Changing a minibinder's side chains at the surface of a cupin domain

The surface this binder covers belongs to a cupin type-2 domain-containing protein. It is a patch of β-strands and neighbouring loops, where aromatic and aliphatic side chains lie among amides and acids. The binder is a helical protein of 80 residues. Every structure and every effect on binding described here is a model's prediction, not a measurement.

Target sequence: MTDGTKNAQKGNDMSESAFDQTFPLGEPNDAYAQYFTGQSYNALLADGSVPVSNITFEPGCRNNWHIHHGTAGGGDQILLCTAGSGWYQADGEEAVSMEPGSAIRVPAGTKHWHGAKADSWFSHVAFITPGEGLRNEWLEPVSDDEYPTRQQNGQNA

Starting binder sequence: SKELRKQYAAQLKQLKRQNSYSYRLFLKEFAKYMREKGGDGDEDEELEEDFDLSEEAISKLSDEDLEVLKRLIDQYQPPI

At the start, the binder's first helix runs past the target's Glu27, Ala31, Tyr32 and Gln34, and its second helix begins beside the target loop from Asp47 to Ser49. Its C-terminal tail lies across the strands, reaching the target's Phe127 and Trp138. Each trial changes the best binder so far, called the parent, and is compared with it.

Trial 1. N19A shortens an asparagine in the loop between the binder's first two helices, where it rests on the target's Leu44. The modelled interaction gets stronger, and the change is kept. Ala19 only grazes Leu44 and Asp47, but the binder's Gln18 gains a hydrogen bond to the target's Asn42, while a few other contacts come and go. Removing a polar group from beside a leucine may let this region settle more comfortably.

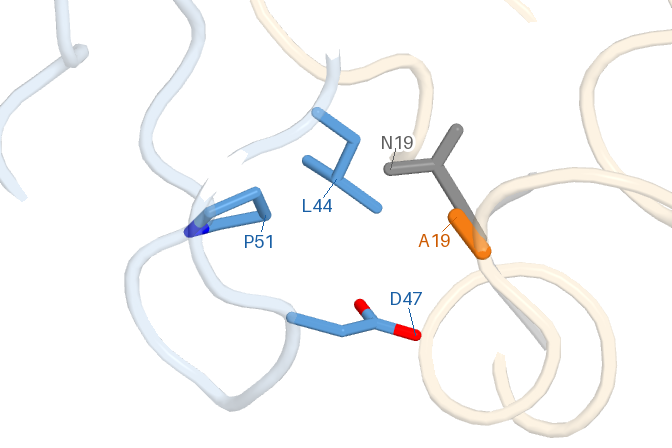
N19A near Leu44, Asp47 and Pro51, with the old side chain in gray, the new one in orange and target residues in blue. The close-ups each come from a single predicted structure, whose polar contacts are dashed; the text goes by what most predictions agree on, which may be fewer bonds.

Trial 2. S22Y+Q75K changes a second-helix serine that hydrogen-bonds to the target's Asp47 and a fourth-helix glutamine that lies against its Leu134. By the model, this design is more likely to bind, so it becomes the parent. Tyr22 sits on the target's Pro51, while Lys75 hardly reaches the surface. The binder's Ser20 picks up a hydrogen bond to Asp47, and its Asp74 pairs backbone to backbone with the target's Asn136. Aromatic rings stack well on proline, a plausible source of the gain, though neither change is tested alone.

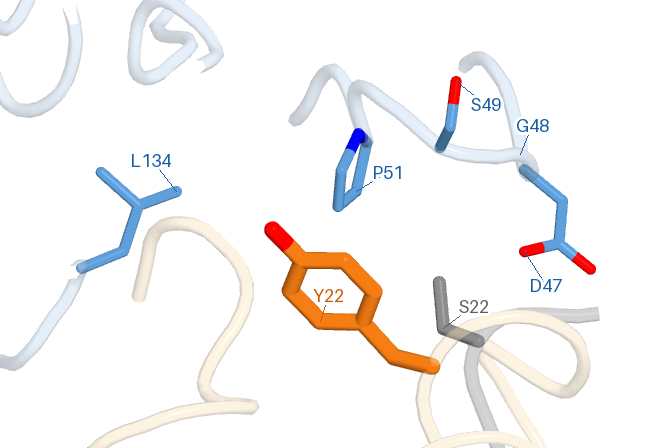
S22Y with the target's Asp47, Gly48, Ser49 and Pro51.

Trial 3. S20P+I80Q replaces Ser20, which hydrogen-bonds to the target's Asp47, and the terminal Ile80, which touches the target's Tyr32 and Trp138 and bonds to Asn29 through its backbone. The pair is predicted to be helpful and is carried forward. Pro20 lies against Leu44 and Asp47. Gln80 keeps the aromatic contacts, adds Phe36 and bonds to Asn29 through its side chain. The binder's Gln14 also engages Asn29 and Ala31. Proline suits the start of a helix, and glutamine can both pack and hydrogen-bond, so either change could be responsible.

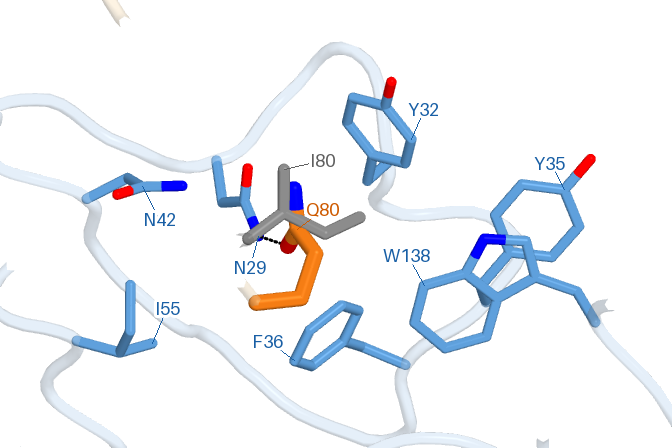
I80Q among the target's Asn29, Tyr32, Phe36 and Trp138.

Trial 4. Q7L puts leucine in place of a first-helix glutamine that touches and hydrogen-bonds to the target's Gln34. The modelled interaction stays about the same, and the parent is retained. Leu7 merely brushes Ala31 and Gln34, while the binder's Gln11 gains a bond to the Ala31 backbone. The bond to Gln34 seems dispensable, perhaps because water or the new bond makes up for it.

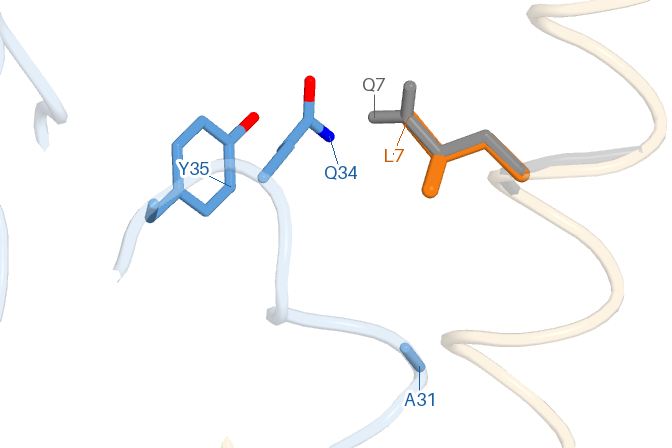
Q7L beside the target's Ala31, Gln34 and Tyr35.

Trial 5. Q18Y replaces a first-helix glutamine that hydrogen-bonds to the target's Glu27 and to the backbone of Asn42 and Leu44. The design is far less likely to bind, by the model, and is dropped. Tyr18 still bonds to Glu27 but loses the strand backbone, and the binder's Pro20 comes off Leu44. A glutamine amide can donate and accept hydrogen bonds along an exposed strand edge, an arrangement that a bulky phenol probably cannot reproduce.

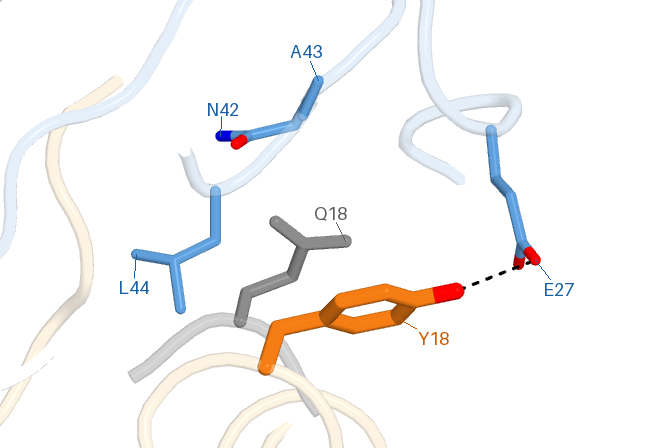
Q18Y with the target's Glu27, Asn42, Ala43 and Leu44.

Trial 6. A10Q lengthens a first-helix alanine that only just reaches the target's Ala31. This is predicted to be harmless but no improvement, so the parent stays. Gln10 makes fuller contact with Ala31. There appears to be room for a flexible side chain here, with little to gain from it.

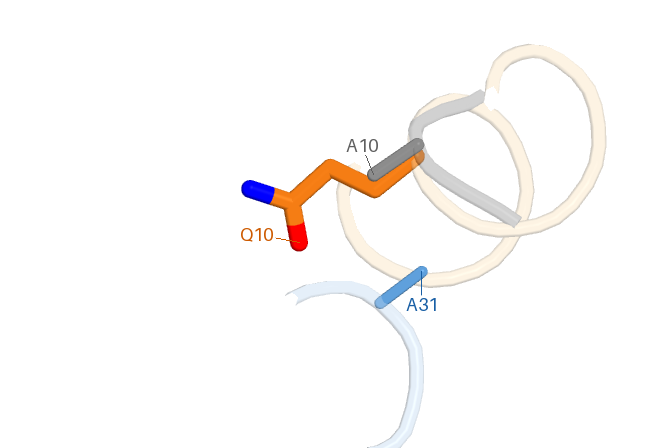
A10Q next to the target's Ala31.

Trial 7. Q11R introduces a positive charge in the first helix, where Gln11 lies against the target's Ala31 and Tyr32. The modelled interaction gets weaker, and the change is discarded. Arg11 keeps those contacts and adds a hydrogen bond to Tyr32, but the binder's Asp74 loses its backbone bonds to the target's Asn136. The longer side chain may shift the whole binder, so that a local gain costs more elsewhere.

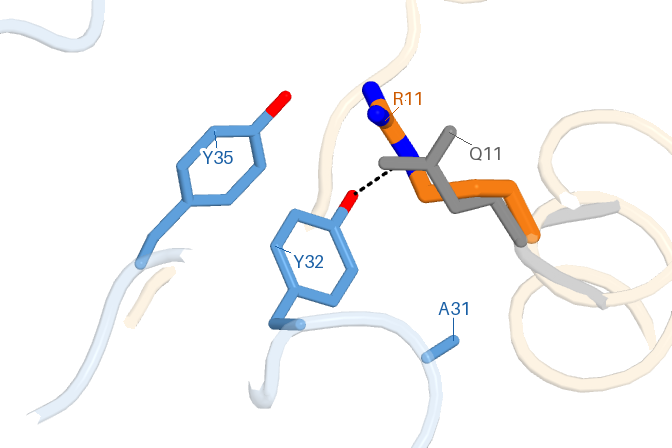
Q11R with the target's Ala31, Tyr32 and Tyr35.

Trial 8. Q18R+P78F changes the glutamine linking the target's Glu27 to the Asn42 and Leu44 backbone, along with a tail proline resting on Tyr32. The combination is predicted to be harmful and is not kept. Arg18 forms a salt bridge with Glu27 and still bonds to Asn42, but lets go of Leu44. Phe78 touches Tyr32 and Leu44, while the binder's Gln14 loses its bonds to Asn29 and Ala31. Either a poorer fit at the strand or a more flexible tail could outweigh the new contacts.

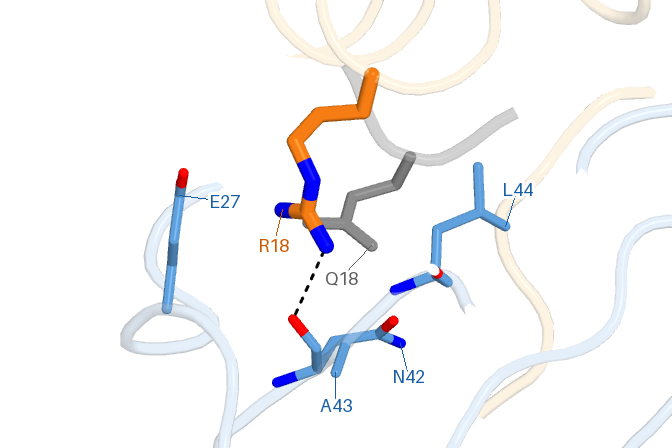
Q18R with the target's Glu27, Asn42 and Leu44.

Trial 9. Q77P alters the start of the tail, where Gln77 lies against the target's Tyr32 and Asn136 and hydrogen-bonds to Trp138. The modelled interaction becomes much weaker, and the parent stands. Pro77 touches only Asn136, and the binder's Asp74 loses a backbone bond to that residue. Proline cannot span the distance to the aromatic residues, and its rigid ring may also distort the exit from the fourth helix.

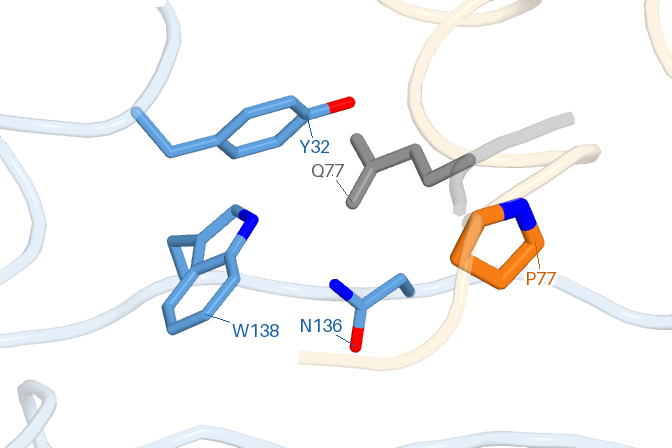
Q77P near the target's Tyr32, Asn136 and Trp138.

Trial 10. E46N+Q77S changes a loop glutamate with no lasting target contact, together with the glutamine that reaches the target's Tyr32, Asn136 and Trp138. By the model, the design is less likely to bind, and it is set aside. Asn46 likewise makes no lasting contact. Ser77 hydrogen-bonds to Asn136 but misses both aromatic residues, and the binder's Asp74 again loses a bond. Position 77 is the likelier cause, though this pair alone cannot establish that.

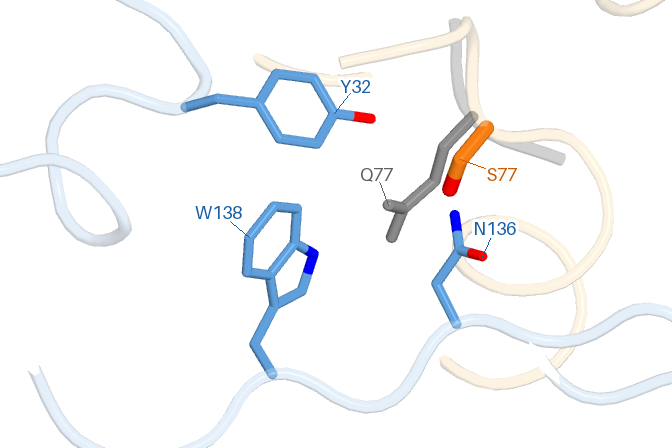
Q77S with the target's Tyr32, Asn136 and Trp138.

Trial 11. Q18E+Q80E turns two amides into acids. Gln18 bonds to the target's Glu27 and strand backbone, while Gln80 bonds to Asn29 amid Tyr32, Phe36 and Trp138. The pair is predicted to be very harmful and is rejected. Glu18 loses its hydrogen bonds, and the binder's Gln14 loses its own. Glu80 bonds to Asn29 and Asn42 but leaves Trp138. Repulsion between Glu18 and the target's Glu27 is a likely factor, and a charge among aromatic rings may add to the cost, but the two effects are not separated.

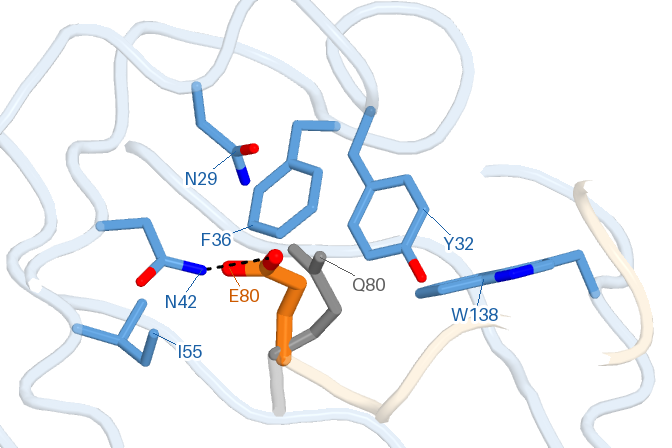
Q80E among the target's Asn29, Tyr32, Phe36, Asn42 and Trp138.

Trial 12. Q77S, now by itself, shortens the side chain that contacts the target's Tyr32, Asn136 and Trp138. The modelled interaction weakens, so Gln77 remains. Ser77 scarcely touches Tyr32 and Asn136, the binder's Asp74 loses a bond, and its Gln80 slips off the target's Phe36. This change is enough to account for trial 10. Since serine and proline both fall short of Trp138, reach seems to matter here.

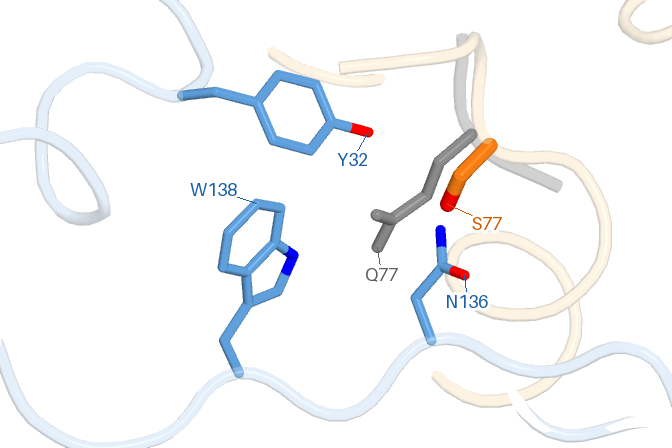
Q77S on its own, beside the target's Tyr32, Asn136 and Trp138.

Trial 13. Q7S+Q80M replaces the glutamine bonded to the target's Gln34 and the terminal glutamine bonded to Asn29 within the aromatic cluster. The design is about as likely to bind as the parent, by the model, and does not replace it. Ser7 still bonds to Gln34. Met80 gives up the bond to Asn29 but keeps Tyr32, Phe36 and Trp138. Unless the two changes offset each other, filling this site appears to matter more than that hydrogen bond.

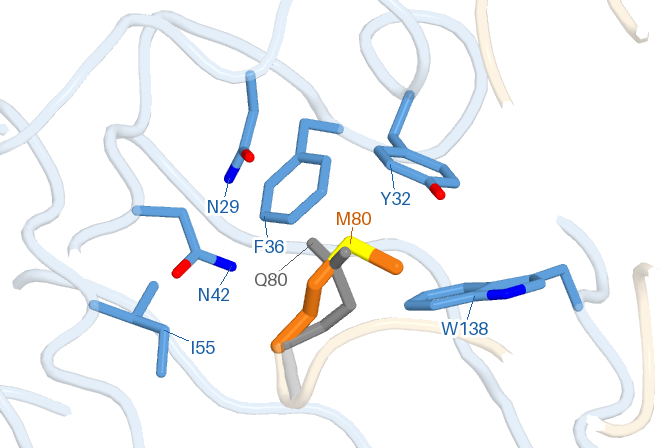
Q80M with the target's Asn29, Tyr32, Phe36 and Trp138.

Trial 14. A10W places tryptophan where the first helix lightly meets the target's Ala31. The modelled interaction is far weaker, and the change is dropped. Trp10 rests on Ala31, but the binder's Gln11 loses Ala31 and Tyr32, and its Gln18 picks up Asn29 and Tyr32. Given that glutamine is tolerated at position 10, the large, rigid ring probably pushes the helix out of place.

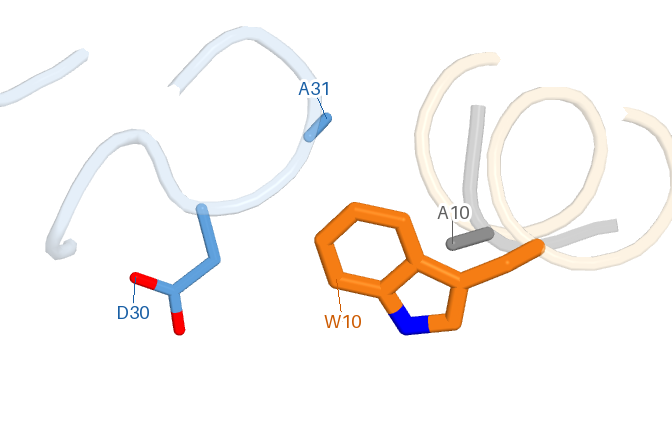
A10W beside the target's Asp30 and Ala31.

Trial 15. Q11F+Y21I changes Gln11, which touches the target's Ala31 and Tyr32, and the second-helix Tyr21, which covers Gly48 and Ser49 and bonds to Asp47 through its backbone. Together they are predicted to be harmful, and the parent is unchanged. Phe11 touches only Tyr32. Ile21 keeps the backbone bond but trades Ser49 for contact with Asp47, and the binder's Gln14 loses Asn29 and Tyr32. Crowding at position 11 would fit the arginine result, though losing the tyrosine could also contribute.

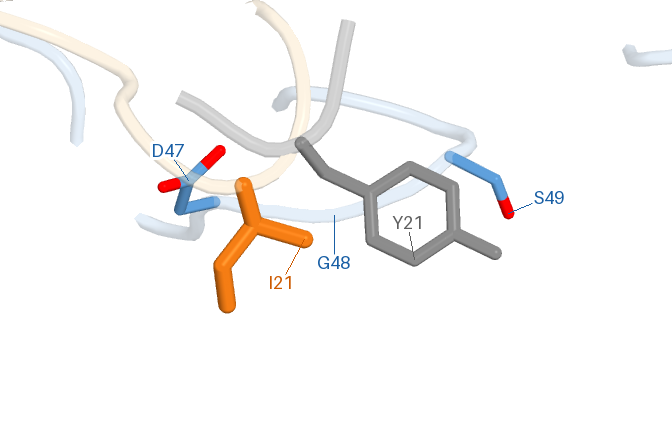
Y21I against the target's Asp47, Gly48 and Ser49.

Trial 16. Y22W+Q77P enlarges the ring on the target's Pro51 and replaces the glutamine that reaches Tyr32, Asn136 and Trp138. The design is less likely to bind, by the model, and is not adopted. Trp22 stays on Pro51 and adds a bond to the Ser49 backbone. Pro77 again touches only Asn136, and the binder's Pro79 loses the target's Phe127. The loss is smaller than with Q77P alone, so tryptophan may partly compensate, but it is never tried with Gln77 in place.

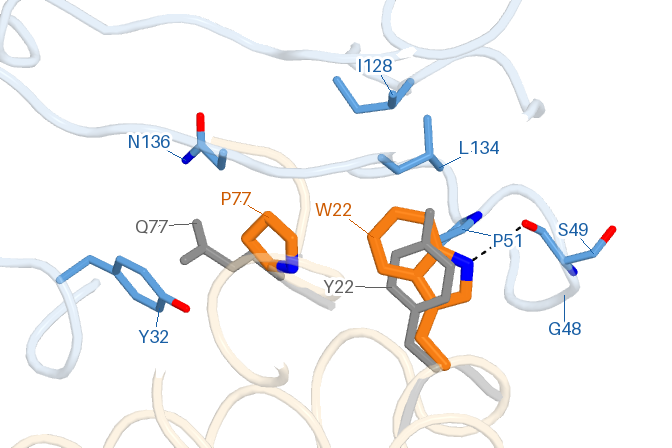
Y22W+Q77P with the target's Tyr32, Ser49, Pro51 and Asn136.

The best design overall comes from trial 3 and carries N19A+S20P+S22Y+Q75K+I80Q. By the model, it is far more likely to bind than the starting design, and its interface is predicted with confidence.

Final binder sequence: SKELRKQYAAQLKQLKRQAPYYYRLFLKEFAKYMREKGGDGDEDEELEEDFDLSEEAISKLSDEDLEVLKRLIDKYQPPQ

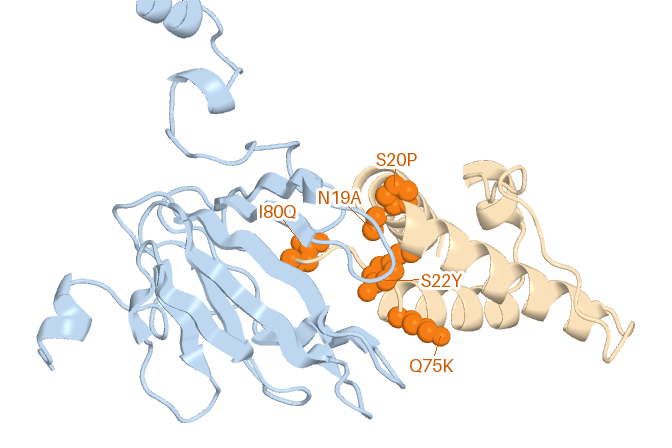
The whole final complex, with the target in pale blue, the binder in pale orange and the side chains that differ from the start as orange spheres.

On this target, the predictions favor neutral side chains with the right reach, above all glutamine at binder positions 18 and 77. Gln18 joins the target's Glu27 to the Asn42 and Leu44 backbone, and Gln77 extends to Tyr32 and Trp138. In the tail, they favor a long, uncharged residue at 80, glutamine or methionine, among the target's aromatic rings. Around the start of the second helix, the preferred set is Ala19, Pro20, Tyr21 and Tyr22, covering the target's Leu44 and its loop from Asp47 to Pro51. The binder's Gln14, Arg17 and Pro79 and the Asp74 backbone also carry the interface, though they are never varied, while position 7 is permissive.

The predictions argue against tryptophan at 10, larger replacements for Gln11, short residues at 77 and tyrosine at 18. They probably also disfavor a charge at 18, especially an acid facing the target's Glu27. A new contact is a poor bargain when it disturbs the bonds that neighbouring residues already make.